The target is a kinesin light chain, or possibly one domain of it, from Rotaria sordida. Its binding site spans helices and neighbouring loops, mixing hydrophobic, polar and charged side chains.

Target sequence: MDEYSKALEFYEKDLEITTKALPSNHPSLATSYNNIASTYKDINDYSKALEFYDKALKIREKALPLNHPDLAVSYNNMGTVHFSMGDYSTALEYSKNGFGIIKQVLPPNHPDLAITVSAKNSRTLKNSFSKFRNL

Starting minibinder, 93 residues: MIREIRRLIREYRRRATGKGKKAMKRYLDLLEQYVDNFEALKDALRRERRRRRRSSSSSSSSSSDSSIESDEEEIPEKLSEEMELLESLRPAV

Modelled complex:
Amino acid sequence: MDEYSKALEFYEKDLEITTKALPSNHPSLATSYNNIASTYKDINDYSKALEFYDKALKIREKALPLNHPDLAVSYNNMGTVHFSMGDYSTALEYSKNGFGIIKQVLPPNHPDLAITVSAKNSRTLKNSFSKFRNL
Amino acid sequence: MIREIRRLIREYRRRATGKGKKAMKRYLDLLEQYVDNFEALKDALRRERRRRRRSSSSSSSSSSDSSIESDEEEIPEKLSEEMELLESLRPAV
Repeated sequence: MDEYSKALEFYEKDLEITTKALPSNHPSLATSYNNIASTYKDINDYSKALEFYDKALKIREKALPLNHPDLAVSYNNMGTVHFSMGDYSTALEYSKNGFGIIKQVLPPNHPDLAITVSAKNSRTLKNSFSKFRNL
Repeated sequence: MIREIRRLIREYRRRATGKGKKAMKRYLDLLEQYVDNFEALKDALRRERRRRRRSSSSSSSSSSDSSIESDEEEIPEKLSEEMELLESLRPAV
């Protein structure tokens, strides 16, 4: 308990210095906000956790493409805190937003990421999968 | 549905090799977190609906109950969409 309070004081002081030293959209600033937010979440201060997770999300939204996986991580962070607070409607919205990004992160047919979808089965599967739901 | 998605995630984890292994692992870790989130939301919304019917009948806000039912119904739809996507990406072996 006392160690979390001391860590928070250190992180917030470090953040004040970092905020003055870096541009407002710098990725390191988003990381700093996430660390502070995670610590507040660990001590169940969800109001503060949300504040700092939102700051990190805002930086990432400005600095990153809309389909960047770090945005999905930030939406997940927001969703889990809202869930812990019992705000299920908002938690669901964040989960849907992040889930939408996940669909775009790994293209279905990328050779290195498709994990060798067999060329033998590729033609047959393409024709069958759209009609083949009960398996 | 959730058991099927988790089974596919385990299968993808076992078969990930080569240059894309780290990216696939990151994708599956994130996907699994979201599946966990959706499962938890579904369970929590069902519990919330039961709790309101059982414990606090004097707070008769029907609009709040409607919102919970609507949110609960969306979760199966979103998981079904992802189930279809995962099946389309399924490794051959």

All structures and binding outcomes here are computed rather than measured. Every change is made in the binder, and the partners a binder residue touches belong to the target.

Round 1. What follows from changing methionine 1 to glutamine and arginine 3 to asparagine, when neither steadily touches the target?

Prediction: The pair is predicted to stabilize the complex and is carried forward in the current lead. Neither new residue makes a lasting contact, but the binder shifts, bringing its Met24, Lys78 and Leu89 against target Pro108, Phe99 and Pro107, respectively. The benefit is probably indirect.

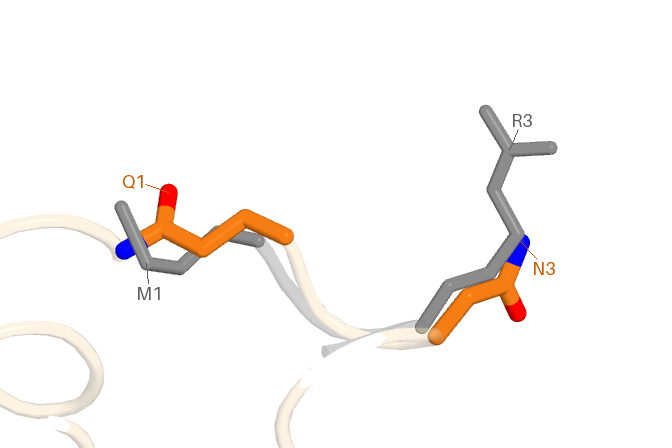
Methionine 1 to glutamine and arginine 3 to asparagine, with old side chains gray, new ones orange, and no target residues (blue elsewhere) near enough to draw. Here and below, any dashes link polar atoms that lie close in one sampled model; the text counts only contacts that most of the models share.

Round 2. What about glutamate 4 to tyrosine with leucine 41 to isoleucine? Glu4 has no steady partner, while Leu41, in helix 2, nestles among target Phe83, Tyr88, Ala91 and Leu92.

Prediction: Predicted affinity falls sharply, and no reliable binding arrangement emerges. Isoleucine branches nearer the backbone and may fit this hydrophobic pocket poorly, though either change could be responsible.

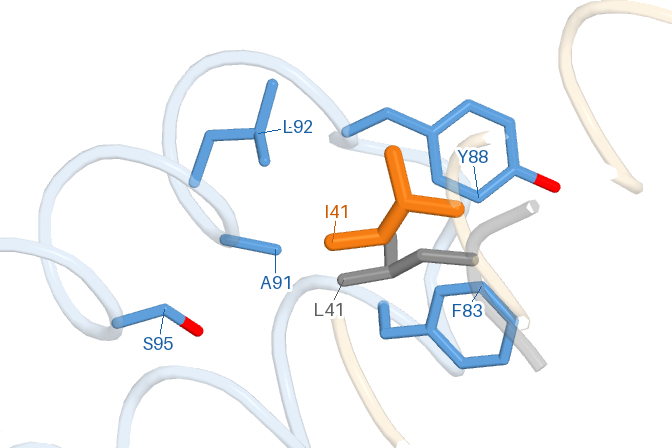
Leucine 41 to isoleucine, among target Phe83, Tyr88, Ala91 and Leu92.

Round 3. How do shorter acids in helix 3 fare, glutamate 74 to aspartate alongside the neutralizing glutamate 81 to glutamine? The originals form salt bridges with target Lys96 and Lys103, respectively.

Prediction: The pair is predicted to destabilize the complex greatly, leaving the binder's placement uncertain. Lost reach and lost charge may weaken both bridges.

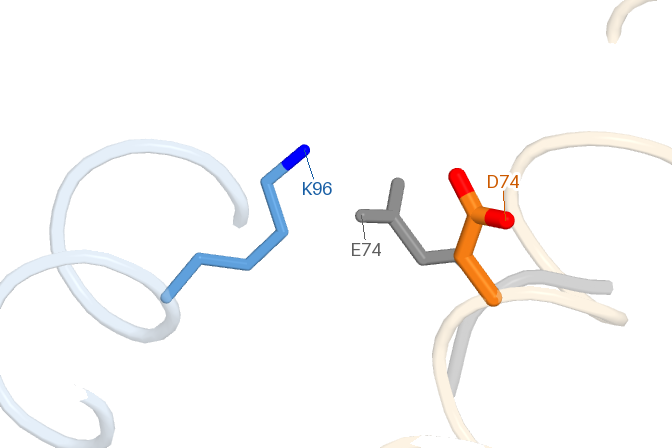
Glutamate 74 to aspartate, beside target Lys96.

Round 4. What comes of tyrosine 34 to phenylalanine with glutamate 81 to aspartate? Tyr34, in helix 2, hydrogen-bonds to the backbone of target Ala72 and Asn76 and also touches Ser95, Gly98, Phe99 and Ile102. Glu81 pairs with target Lys103.

Prediction: Computed affinity drops steeply, with no trustworthy structure. The missing hydroxyl, the shorter acid or their combination could be the cause.

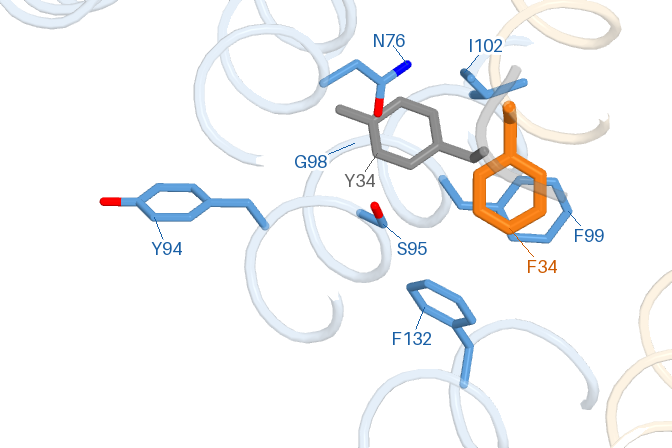
Tyrosine 34 to phenylalanine, near target Asn76, Phe99 and Ile102.

Round 5. And tyrosine 34 to phenylalanine with leucine 41 to isoleucine? This alters both the ring beside target Asn76 and the side chain against target Phe83 and Tyr88.

Prediction: The modelled complex is much less stable, and its geometry is unresolved. Disturbing two closely fitted positions may be too much.

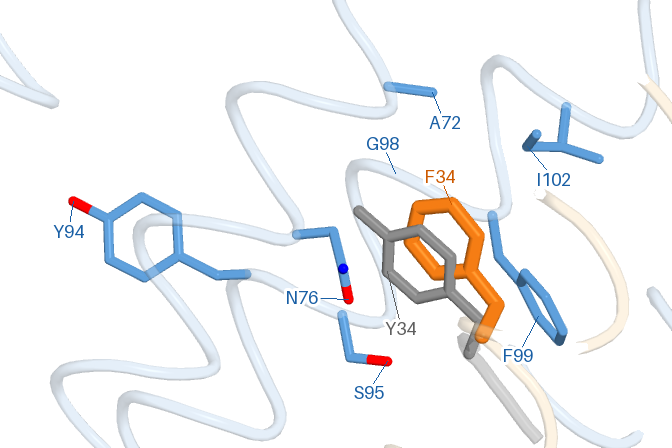
Tyrosine 34 to phenylalanine, near target Ala72, Asn76 and Gly98.

Round 6. What happens with asparagine 37 to glutamate and leucine 41 to isoleucine? Asn37 hydrogen-bonds to target Asn76, one helical turn from where Leu41 fills its pocket.

Prediction: Predicted affinity again falls far, without a dependable fit. All three Ile41 variants fare badly, which suggests a shape mismatch, although each carries a second change.

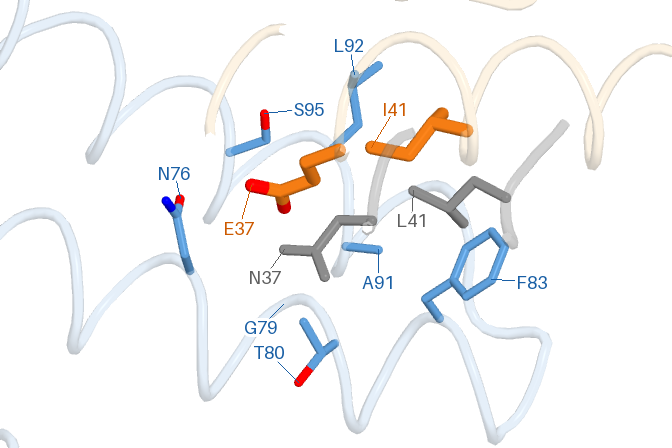
Asparagine 37 to glutamate and leucine 41 to isoleucine, near target Asn76, Phe83 and Leu92.

Round 7. How about methionine 24 to threonine and isoleucine 75 to leucine? Met24 rests on target loop residues Pro107, Pro108 and Leu113, and Ile75 on target Leu92.

Prediction: Strong destabilization is predicted, and the binder cannot be placed reliably. Threonine may be too short to reach the loop, but the two effects cannot be separated.

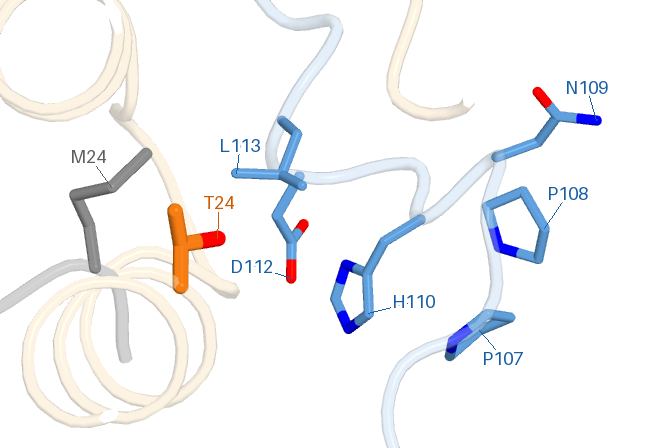
Methionine 24 to threonine, near target Pro107, Pro108 and Leu113.

Round 8. What do tyrosine 27 to glycine and tyrosine 34 to phenylalanine do together? Tyr27 lies against target Ile102 and Pro107, while Tyr34 hydrogen-bonds to the target backbone.

Prediction: Expected affinity plunges, leaving no credible arrangement. Losing a ring and a hydroxyl together may leave helix 2 poorly anchored in this design.

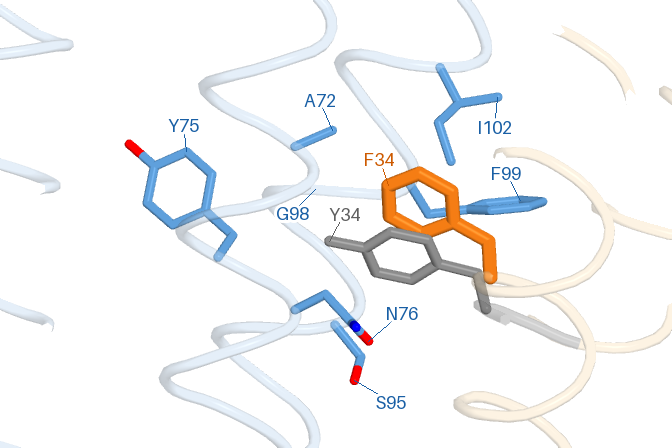
Tyrosine 34 to phenylalanine, beside target Ala72, Asn76 and Phe99.

Round 9. What results from tyrosine 34 to phenylalanine with glutamate 82 to isoleucine? Both originals touch target Phe99, Glu82 from helix 3.

Prediction: Predicted affinity rises greatly, and this becomes the current lead. Phe34 loses the hydrogen bonds but keeps the ring's packing, and Ile82 rests on target Phe99. A hydrophobic side chain plausibly suits that aromatic neighbour better than an acid does. Neither change is tested alone, but Phe34's effect seems to depend on its company.

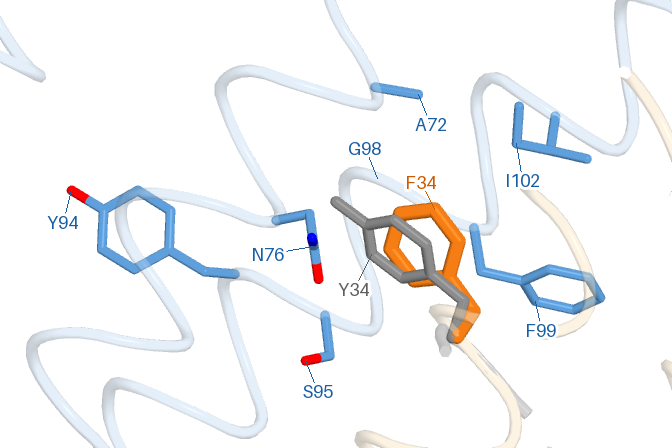
Tyrosine 34 to phenylalanine, among target Ser95, Gly98, Phe99 and Ile102.

Round 10. What about leucine 30 to isoleucine and isoleucine 75 to valine? Leu30 contacts target Val73 and Ile102, while Ile75 now only grazes target Leu92.

Prediction: Modelled affinity is about unchanged, so the current lead stays. Ile30 keeps both partners and adds target Pro69, and Val75 remains marginal. These similar hydrophobic shapes appear tolerated.

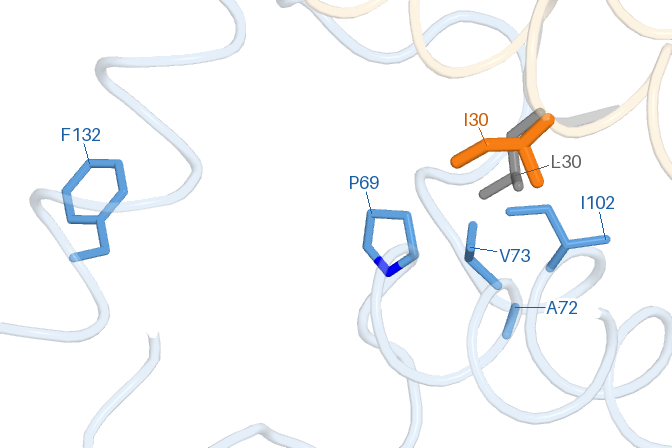
Leucine 30 to isoleucine, near target Pro69, Val73 and Ile102.

Round 11. How do arginine 15 to glutamine and leucine 41 to methionine fare? Arg15 has no steady partner, and Leu41 occupies the pocket lined by target Phe83 and Tyr88.

Prediction: The pair is predicted to destabilize the complex. Met41 retains target Phe83, Ala91 and Leu92 but loses Tyr88, again suggesting that the pocket prefers leucine's shape.

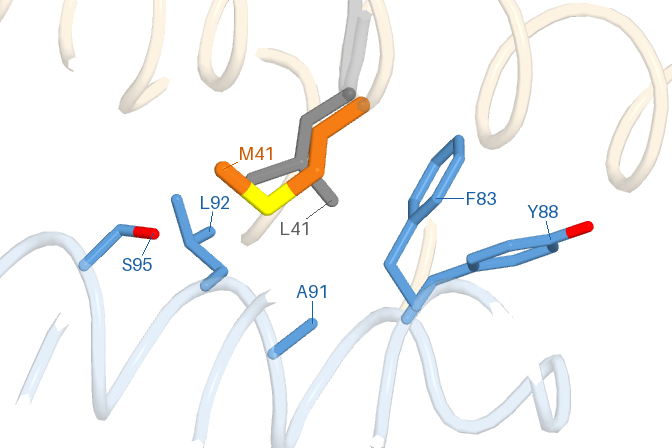
Leucine 41 to methionine, among target Phe83, Tyr88 and Leu92.

Round 12. What follows from leucine 30 to phenylalanine and arginine 90 to phenylalanine? Leu30 sits against target Val73 and Ile102, whereas Arg90, in a loop, makes no lasting contact.

Prediction: Computed affinity falls heavily, with no reliable placement. A ring may crowd a space that accepts leucine or isoleucine, though Phe90 could contribute.

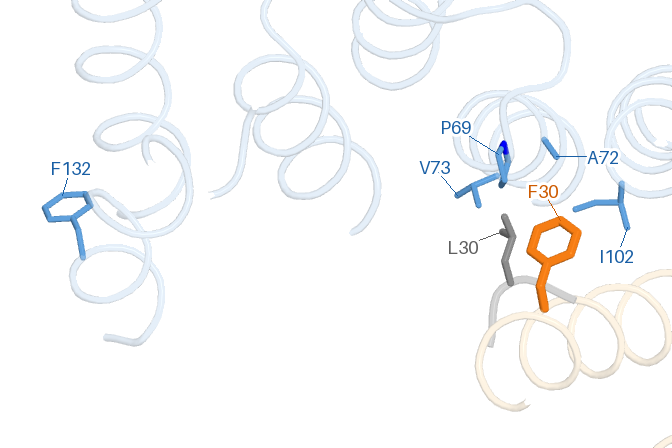
Leucine 30 to phenylalanine, near target Ala72, Val73 and Ile102.

Round 13. What about glutamine 33 to asparagine and lysine 78 to phenylalanine? Gln33 hydrogen-bonds to target Asn76, and Lys78 leans on target Lys96.

Prediction: Predicted affinity holds roughly level, and neither change is kept. The binder shifts, Asn33 trades the hydrogen bond for contact with target Leu135, and Phe78 touches target Lys96 and Phe99. Binder Phe34 loses Phe99, so gains and losses may cancel.

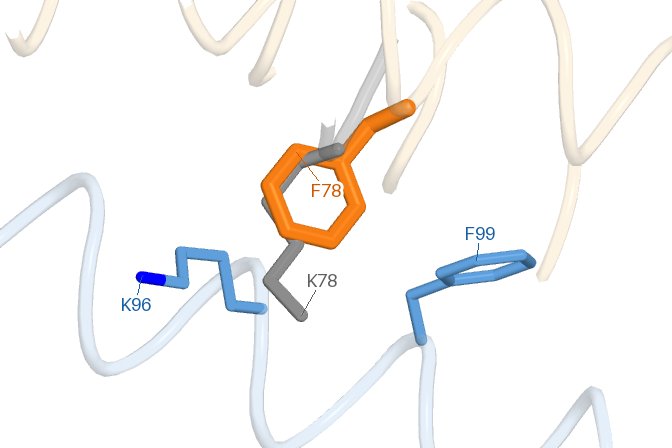
Lysine 78 to phenylalanine, beside target Lys96 and Phe99.

Round 14. What comes of isoleucine 2 to leucine and tyrosine 27 to glycine? Ile2 has no steady partner, while Tyr27 now touches target Ile102 and Phe132.

Prediction: The pair is predicted to stabilize the complex and joins the current lead. Leu2 makes no lasting contact, and Gly27 only brushes target Ile102, Val105 and Leu106. Removing the ring may let helix 2 settle differently, since binder Met24 gains target Leu106 and Leu113, and binder Arg26 gains target Pro69. Unlike in round 8, Gly27 is accompanied by Ile82 and Leu2, which may explain the contrast.

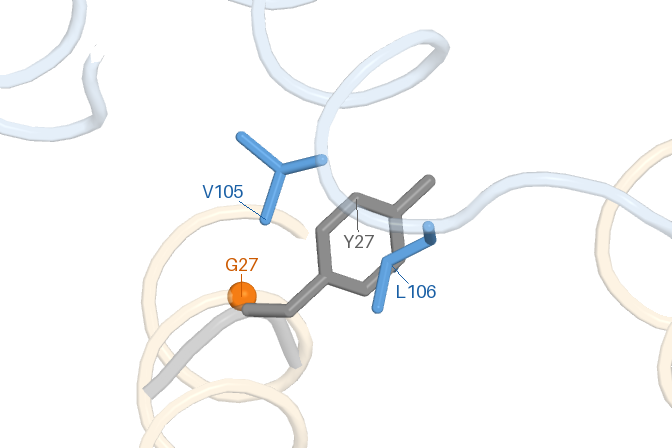
Tyrosine 27 to glycine, beside target Val105 and Leu106.

Round 15. How about methionine 24 to leucine and leucine 31 to lysine? Met24 touches target Leu106, His110 and Leu113, and Leu31 covers target Phe99, Ile102 and Leu106.

Prediction: Predicted affinity falls as the binder shifts. Leu24 merely skims target Leu106 and Pro107. Lys31 keeps target Leu106 and hydrogen-bonds to the backbone of Leu113, but loses Phe99 and Ile102. The lost hydrophobic packing probably outweighs the new bond.

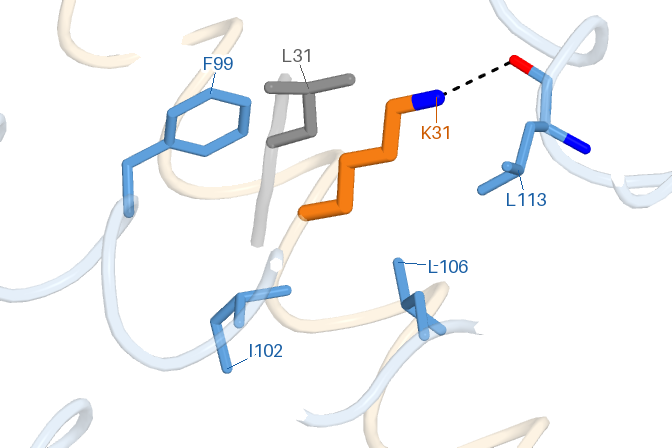
Leucine 31 to lysine, near target Phe99, Ile102, Leu106 and Leu113.

Round 16. What happens with aspartate 36 to threonine and glutamate 39 to tyrosine? Both acids contact target Lys131, Glu39 through a salt bridge.

Prediction: Modelled stability hardly moves, and the current lead stays. Thr36 has no steady partner and Tyr39 just grazes target Phe132. The bridge may matter little, or new contacts elsewhere may compensate.

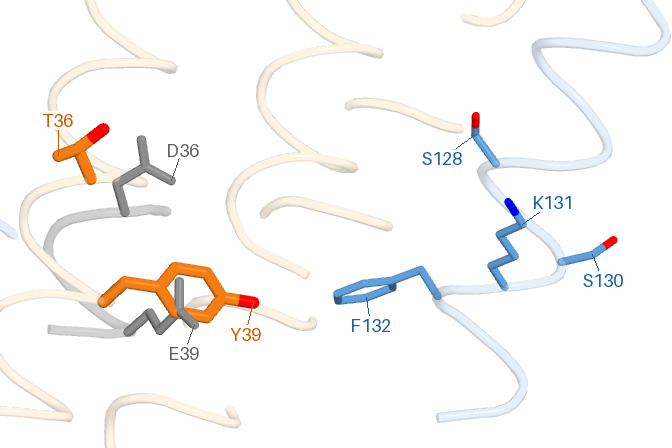
Aspartate 36 to threonine and glutamate 39 to tyrosine, near target Lys131 and Phe132.

The best design overall comes from round 14. It carries Gln1, Leu2, Asn3, Gly27, Phe34 and Ile82, and is predicted to form a far more stable complex than the start, with a confidently modelled interface.

Final sequence: QLNEIRRLIREYRRRATGKGKKAMKRGLDLLEQFVDNFEALKDALRRERRRRRRSSSSSSSSSSDSSIESDEEEIPEKLSEIMELLESLRPAV

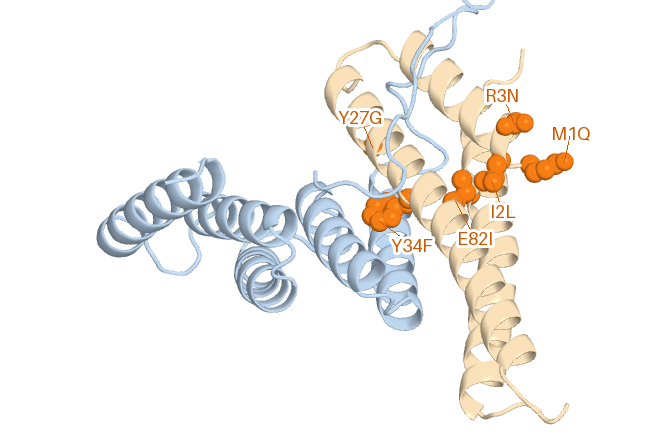
The whole final complex, with the target pale blue, the binder pale orange and side chains that differ from the start as orange spheres.

For this target, the predictions favor a hydrophobic face along binder helix 2: Leu41 against target Phe83 and Tyr88, aromatic Phe34 and Phe38 around target Ser95, aliphatic residues at 30 and 31 against target Ile102, and a long Met24 reaching the target loop. Binder Arg26 and Asn37 add polar links to target Asp70 and Asn76. On helix 3, they favor hydrophobic Ile82 on target Phe99, with Glu74 and Glu81 reaching target Lys96 and Lys103.

Gly27 and Phe34 are favored only in designs that also carry Ile82. Because changes come in pairs, the cautions remain inferences: avoid reshaping Leu41, placing a ring at 30 or a charge at 31, shortening Met24, and shortening or neutralizing the two bridging glutamates of helix 3.